The starting design was a 122-residue nanobody modelled against a DUF370 domain-containing protein from a Thermotogota bacterium, and it rested on the target through its CDR3 loop.

Target sequence, possibly a single domain of the protein: MDNLIRLTSGCFLVSDRIKAIFDVGSGIVKPLKKAAQESNLVIDLSFGKKTKSVVLMDSGHVILLPIPKSRIMKKMQGGMENER

Starting nanobody: QVQLQESGGGLVQAGGSLRLSCAASGTIFSGNIAGWYRQAPGKERELVAGITSNGRTNYADSVKGRFTISRDNAKNTVYLQMNSLKPEDTAVYYCAVIDAELLRIGLIVMYWGQGTQVTVSS

A model of the two together, with the target as the first chain:
């Protein structure tokens, strides 16, 4: 069974499909997001909040999230502390 | 934008039957996974039944043999036939749809209806 990372009510990432995670302030985020936008591969899941992290999926899609990288890493390392 | 509208809830005596309907707009059901969830007061929302794009079904153990999920793709509608109802089936029932294209990418995005009340009296 794939591990699921809950982003908000009704929205989950399948952890095995994640290639990389960046904080929004990382220098790679601007060029990565720009390249993905040019190929229509950006999915904005910030839900009107400030983007705090960017997730690269193994498909090449780039997901914009309102939770920081550290929180995502905690959920992936076995802590389901924010189950809702 | 996907919008889901449930109908068919109500008050029924134990042992009775109800049929819930969920009509979708803003997308086409074909290719998507659909399901029914329920939530009783003070309890967590739980899966009741699911149906895949090709018609494969799954059920919670508590409803297996009593409830039947089906879909009519021409009408963008999913149904839940509920037979042999028990007081413990009392809950708000929610229709849900999972976007299959996003699922293929590794995202589970669930769209929810507003819910329909089912009350089973003893």
């Amino acid at each position: 069974m794939d591990n699921l990372i809950r982003l908000t009510s009704g929205c989950f990432l399948v952890s095995d499909r994640i290639k990389a995670i960046f904080d929004v302030g990382s220098g790679i985020v601007k060029p990565l997001k720009k390249a993905a936008q040019e190929s229509n591969l950006v999915i904005d899941l910030s839900f009107g909040k400030k983007t705090k992290s960017v997730v690269l999926m193994d498909s090449g899609h780039v997901i914009l999230l309102p939770i920081p990288k550290s929180r995502i890493m905690k959920k992936m390392q076995g802590g389901m502390e924010n189950e809702r | 934008q996907v919008q889901l509208q449930e109908s068919g809830g109500g008050l029924v005596q134990a042992g009775g039957s109800l049929r819930l309907s969920c009509a979708a707009s803003g997308t086409i059901f074909s290719g998507n996974i659909a399901g029914w969830y329920r939530q009783a007061p003070g309890k967590e929302r739980e899966l009741v039944a699911g149906i895949t794009s090709n018609g494969r079904t799954n059920y919670a153990d508590s409803v297996k043999g009593r409830f039947t999920i089906s879909r009519d793709n021409a009408k963008n509608t999913v149904y839940l036939q509920m037979n042999s109802l028990k007081p413990e089936d009392t809950a708000v029932y929610y229709c849900a749809v999972i976007d299959a294209e996003l699922l293929r990418i590794g995202l589970i995005v669930m769209y929810w209806g507003q819910g329909t009340q089912v009350t089973v009296s003893s």

Residues are numbered sequentially along each chain, not by an antibody scheme. All structures were computer models, and every effect on binding was predicted from them rather than measured.

CDR3 ran alongside a strand of the target. The binder's G106, I108 and M110 formed backbone-to-backbone hydrogen bonds with the target's V14, F12 and G10, respectively, and the binder's R104 made a backbone hydrogen bond to R17 in a target helix. Among the binder's side chains, I105 lay against the target's I43, S59 and H61, L107 against L13, I43 and L45, and I108 against L4, F12 and V14. Each round made one change to the best design so far and was compared with that design.

Round 1 tested I105->Q in CDR3, and predicted binding was much weaker. The isoleucine had covered the target's I43, S59 and H61, whereas the glutamine variant could not be placed reliably on the target. Glutamine is longer and ends in an amide that needs hydrogen-bonding partners, so it was probably a poor substitute beside the nonpolar I43.

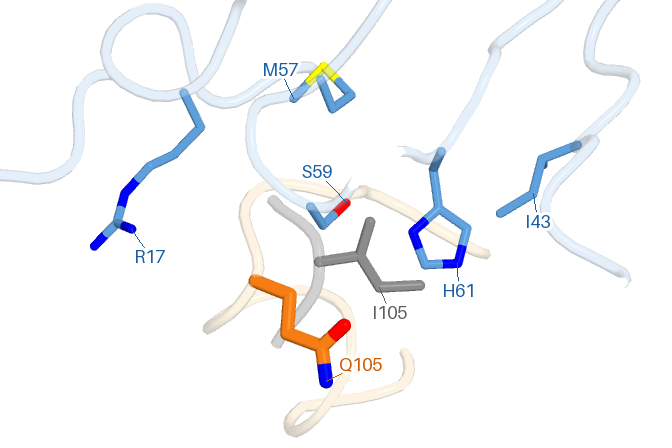
I105->Q near the target's I43, S59 and H61, with the old side chain in gray, the new one in orange and target residues in blue. Here and below, any dashes link polar atoms that lie close in one sampled model; the discussion ignores those that don't recur across predictions.

In round 2, G106->N also made predicted binding much weaker. The glycine had been hydrogen-bonded to the backbone of the target's V14, and with asparagine the model found no dependable binding position. Glycine has no side chain and can adopt backbone angles that are difficult for other residues, and either property may have allowed this close approach.

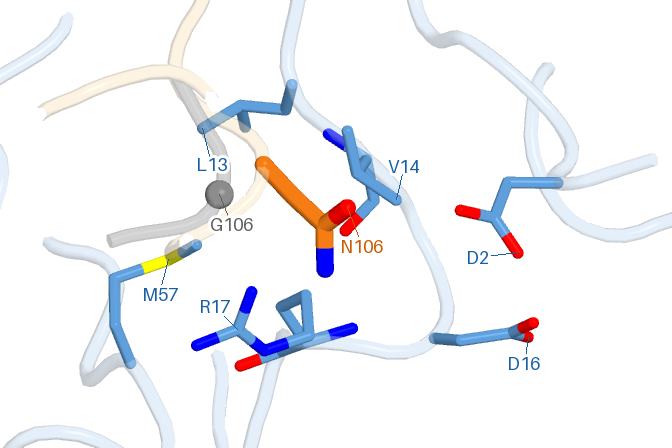
G106->N, overlaid on the earlier design's pose, near the target's L13, V14, R17 and M57.

I105->K, in round 3, gave far weaker predicted binding. The isoleucine's contacts with the target's I43, S59 and H61 gave way to an uncertain pose. Lysine has a stretch of hydrocarbon, but its charged tip is costly to shield from water, which may have made it unsuitable for this patch.

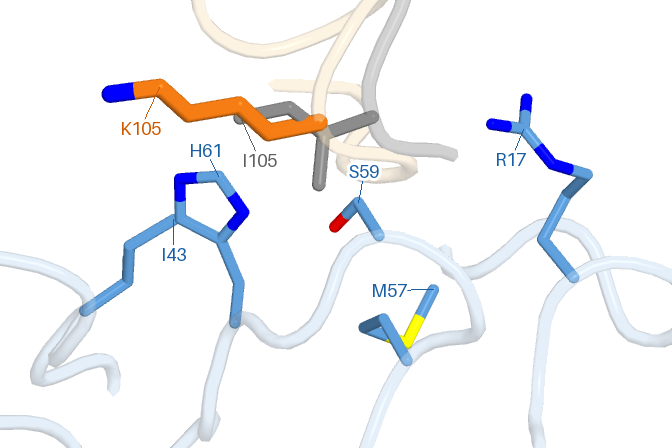
I105->K, overlaid on the earlier design's pose, near the target's I43, S59 and H61.

Round 4 moved to CDR1 with G31->D, and predicted binding became stronger. Neither the glycine nor the aspartate touched the target consistently, so the contacts did not explain the gain. An indirect effect of the added negative charge or the less flexible backbone was possible. The change was carried forward into the best design so far.

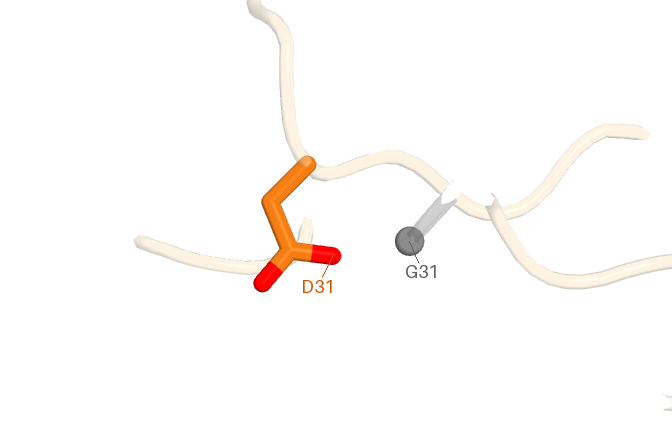
G31->D in CDR1, with no target residue close enough to be drawn.

With D31 in place, round 5 tried G106->E, which weakened predicted binding sharply. Where glycine had paired with the backbone of the target's V14, glutamate left the complex without a well-defined arrangement. The target's positively charged R17 was nearby, but any attraction to it apparently did not make up for replacing the glycine.

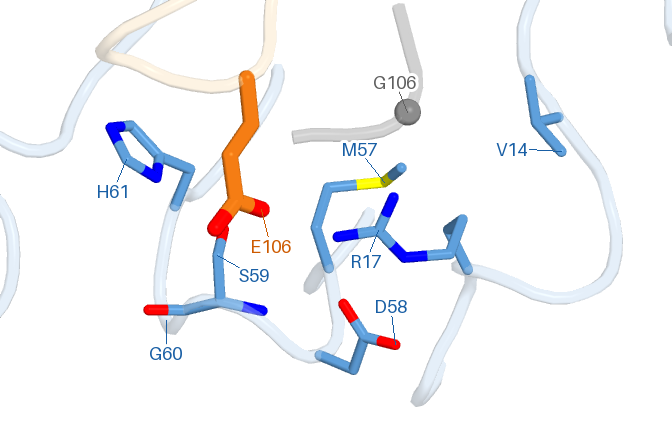
G106->E, overlaid on the earlier design's pose, near the target's V14, R17, M57 and H61.

Predicted binding was again far weaker with G106->D in round 6. No trustworthy pose emerged in which to look for the glycine's hydrogen bond to the target's V14. Aspartate carries the same charge as glutamate on a shorter side chain, and the shared outcome with neutral asparagine suggested that charge alone was not the difficulty.

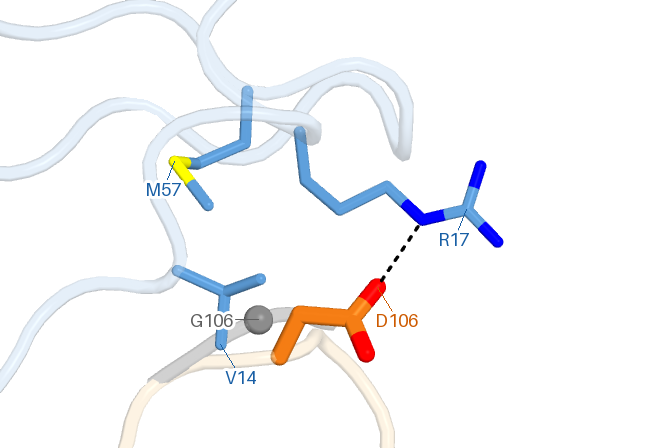
G106->D beside the target's V14, R17 and M57.

Round 7 introduced L107->I in CDR3 and strengthened predicted binding. The leucine had packed against the target's L13, I43 and L45, and the isoleucine kept these contacts while also reaching I63. Nearby, the binder's I105 settled against I43 and moved off S59. Leucine and isoleucine are the same size, but isoleucine branches closer to the backbone, a shape that may have fitted this hydrophobic cluster better and that generally favors an extended strand. I107 joined D31 in the best design so far.

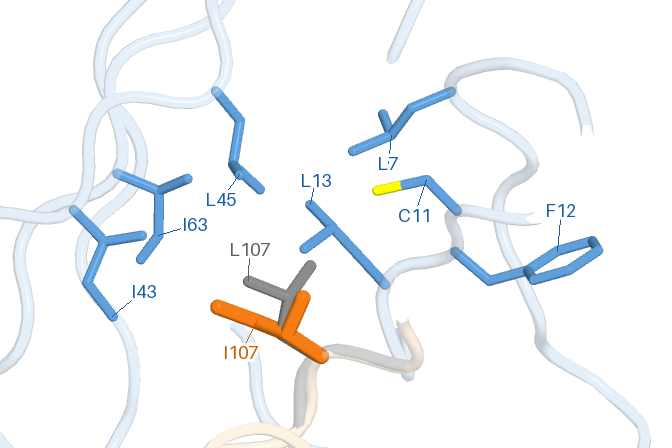
L107->I among the target's L13, I43, L45 and I63.

Round 8 returned to G106->E, now next to I107, and predicted binding was much weaker. As before, the glycine's backbone pairing with the target's V14 was replaced by an unreliable placement. The altered packing of the adjacent residue had evidently not made glutamate easier to accommodate.

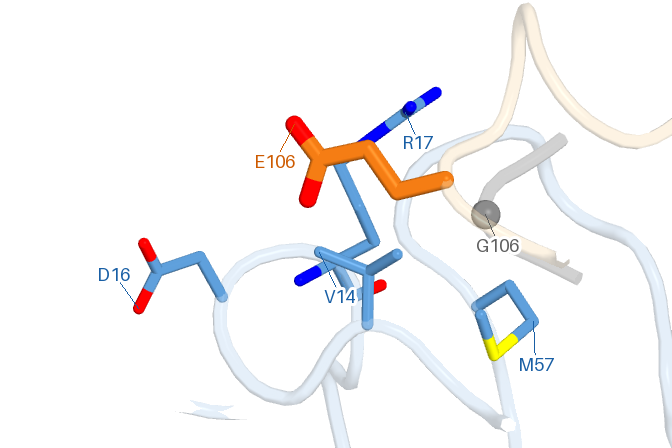
G106->E, overlaid on the earlier design's pose, near the target's V14, D16, R17 and M57.

I105->K was retested in round 9 and produced a large drop in predicted binding. In the best design so far, I105 lay against the target's I43, M57 and H61, while the lysine variant had no convincing pose. With methionine and isoleucine as neighbors, the site appeared ill suited to a long, charged side chain.

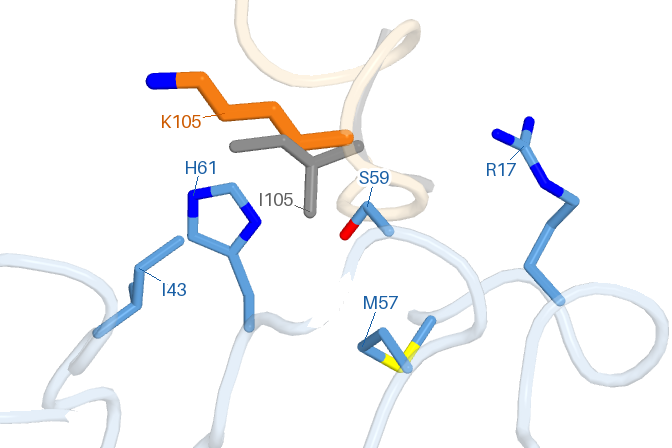
I105->K near the target's I43, M57 and H61.

In round 10, G106->D on the same background left predicted binding far weaker. The model could not position the aspartate variant with confidence, in contrast to the glycine design with its bond to the target's V14. Aspartate was thus disfavored with either leucine or isoleucine at binder position 107.

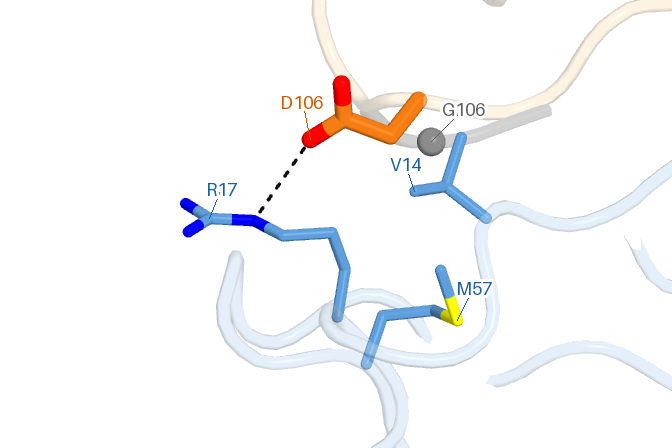
G106->D close to the target's V14, R17 and M57.

Round 11 tested I105->V, and predicted binding was essentially unchanged. Valine touched the same target residues as isoleucine: I43, M57 and H61. It is one carbon smaller but likewise nonpolar and branched near the backbone, which suggested that these properties mattered more here than exact size. The best design so far retained I105.

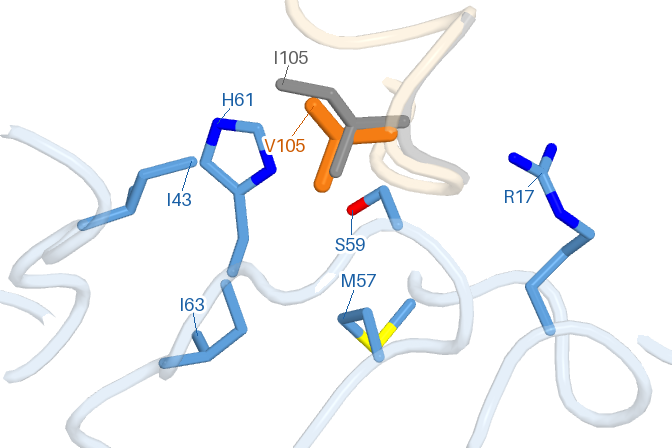
I105->V near the target's I43, M57 and H61.

G106->H followed in round 12, with much weaker predicted binding. The glycine had sat against the backbone of the target's V14, but the histidine variant did not settle into a clear pose. A rigid imidazole ring would be hard to fit if the chains approached as closely as that hydrogen bond implied.

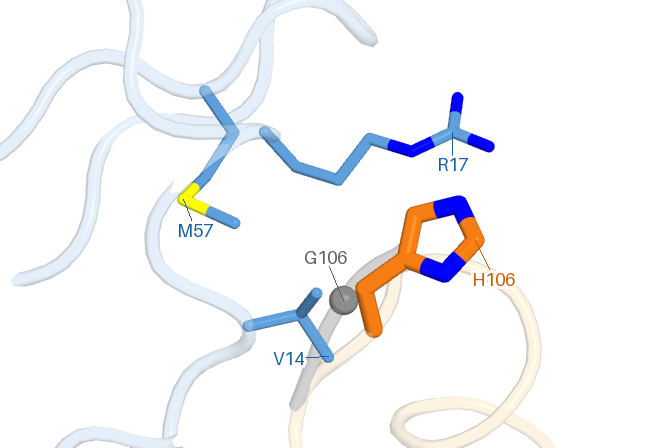
G106->H alongside the target's V14, R17 and M57.

In round 13, I108->V in CDR3 made little difference to predicted binding. The isoleucine had packed against the target's L4, F12 and V14 and hydrogen-bonded to the F12 backbone. The shorter valine no longer packed on L4 or V14, but it kept both kinds of contact with F12. This suggested that F12 was the main partner at this position and that the outer contacts added little. I108 stayed.

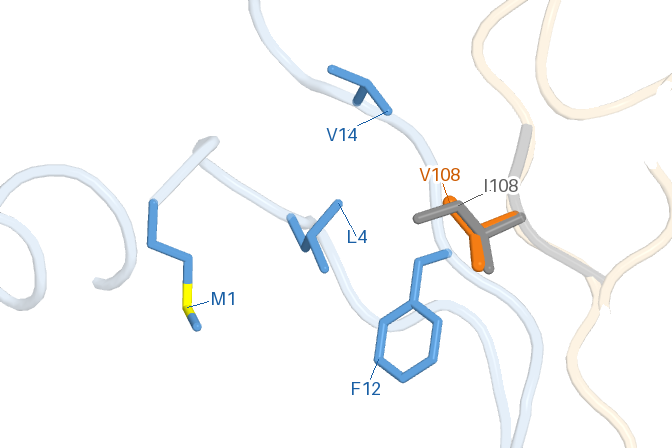
I108->V near the target's L4, F12 and V14.

Round 14 tried G106->T, and predicted binding fell steeply. The glycine's hydrogen bond with the target's V14 could not be confirmed with threonine, because the pose was too uncertain. Threonine is small, uncharged and common in strands, yet it fared like asparagine, aspartate, glutamate and histidine. The simplest inference was that the site depended on glycine's minimal size or its backbone freedom.

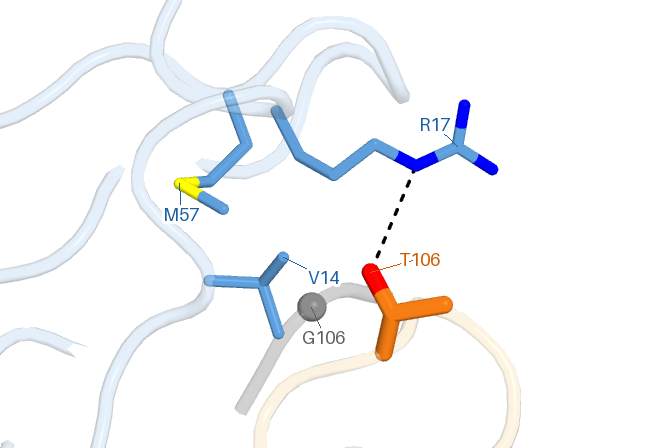
G106->T next to the target's V14, R17 and M57.

Much weaker predicted binding came from I107->P in round 15. The isoleucine had nestled among the target's L13, I43, L45 and I63, whereas the proline variant lacked a credible pose. Proline's ring restricts the backbone and offers less reach into a hydrophobic cluster. Placed between the binder's hydrogen-bonding G106 and I108, it probably also distorted their pairing with the target strand.

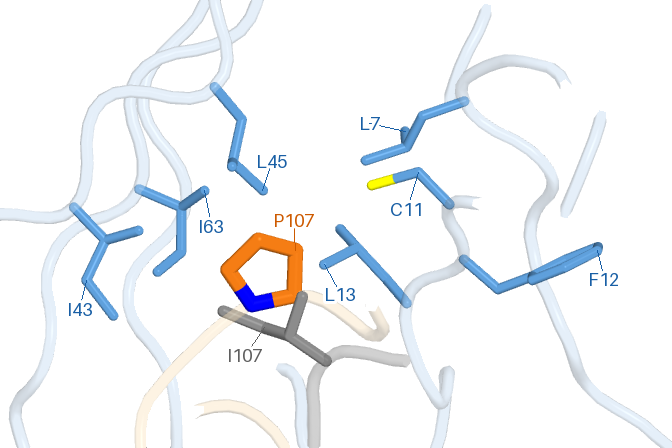
I107->P, overlaid on the earlier design's pose, near the target's L13, I43, L45 and I63.

Round 16 made the CDR3 change V109->I, for which predicted binding was stronger. The valine had only grazed the target's G10 and C11, while the isoleucine packed against C11. Its extra carbon plausibly closed a small gap over the largely nonpolar cysteine while preserving the branched shape that suits a strand. The gain came even though the binder's I107 lost contact with the target's L13. I109 was added to the best design so far, alongside D31 and I107.

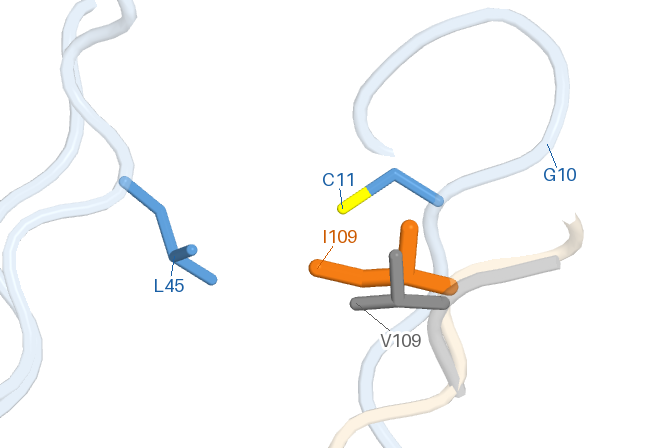
V109->I near the target's G10, C11 and L45.

With M110->P in round 17, predicted binding stayed about level. The methionine had packed against the target's G10 and formed a backbone hydrogen bond with it. Proline lacked that bond and made only glancing contact with G10, C11 and F12. The contacts did not explain why this loss cost so little, although the end of a paired segment may tolerate proline more readily than its middle. M110 was retained.

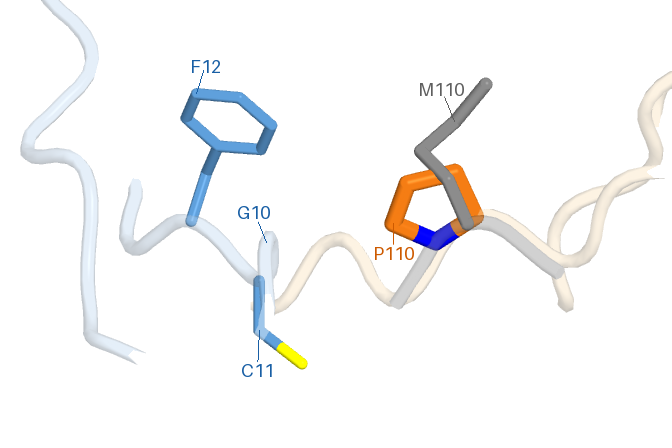
M110->P beside the target's G10, C11 and F12.

Round 18 tested I105->R, and predicted binding was far weaker. The isoleucine had been resting on the target's I43 and H61, but the arginine packed against S59 instead. The surrounding loop contacts shifted too: the binder's L102 moved onto I43 and H61, and its I107 regained L13 but lost L45. The long, charged side chain seemed to avoid the hydrophobic site, and the leucine that took its place apparently did not compensate. The change was not kept.

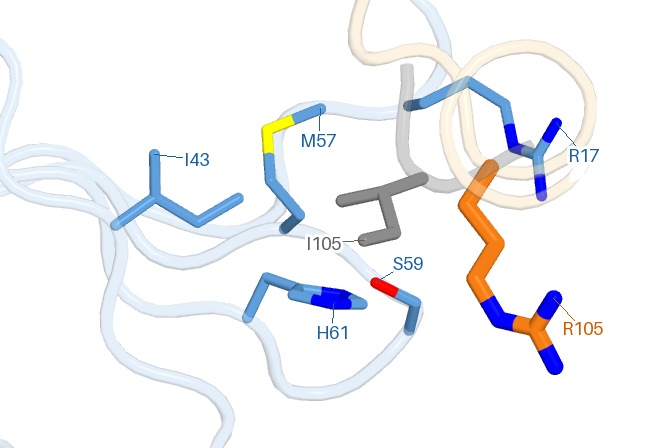
I105->R near the target's I43, S59 and H61.

The best design overall was the one from round 16, which carried G31->D/L107->I/V109->I. Its predicted binding was much stronger than that of the starting design, although its interface was modelled with only moderate confidence.

Final nanobody: QVQLQESGGGLVQAGGSLRLSCAASGTIFSDNIAGWYRQAPGKERELVAGITSNGRTNYADSVKGRFTISRDNAKNTVYLQMNSLKPEDTAVYYCAVIDAELLRIGIIIMYWGQGTQVTVSS

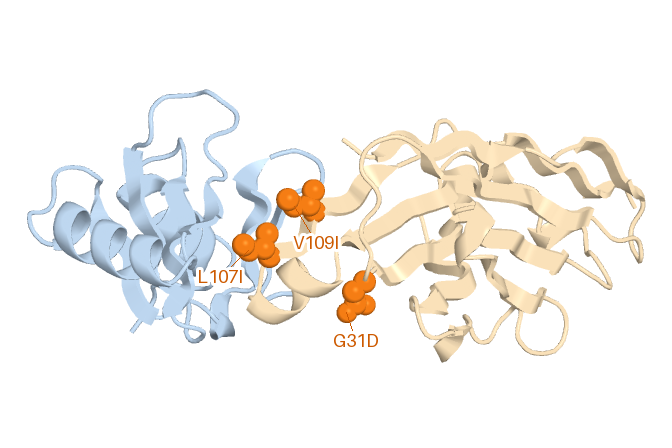
The final complex, with the target in pale blue, the binder in pale orange and the side chains changed from the start as orange spheres.

For this target, the predictions favored a CDR3 that lies along the target's G10 to V14 segment, pairs with it through the backbone at binder positions 106, 108 and 110, and covers the neighboring surface with compact, branched hydrophobic side chains. Position 105 suited isoleucine or valine against the target's I43 and H61. Position 107 did best with isoleucine against I43, L45 and I63, position 108 accepted isoleucine or valine on F12, and position 109 preferred isoleucine to valine against C11. Position 106, opposite the target's V14, favored glycine over every replacement tried. Position 110 was more forgiving, aspartate at 31 helped without a steady contact, and R104, which kept its backbone bond to the target's R17, was not varied. The predictions argued for avoiding long polar or charged side chains at 105, replacement of the glycine at 106, and proline at 107 in the middle of the paired segment.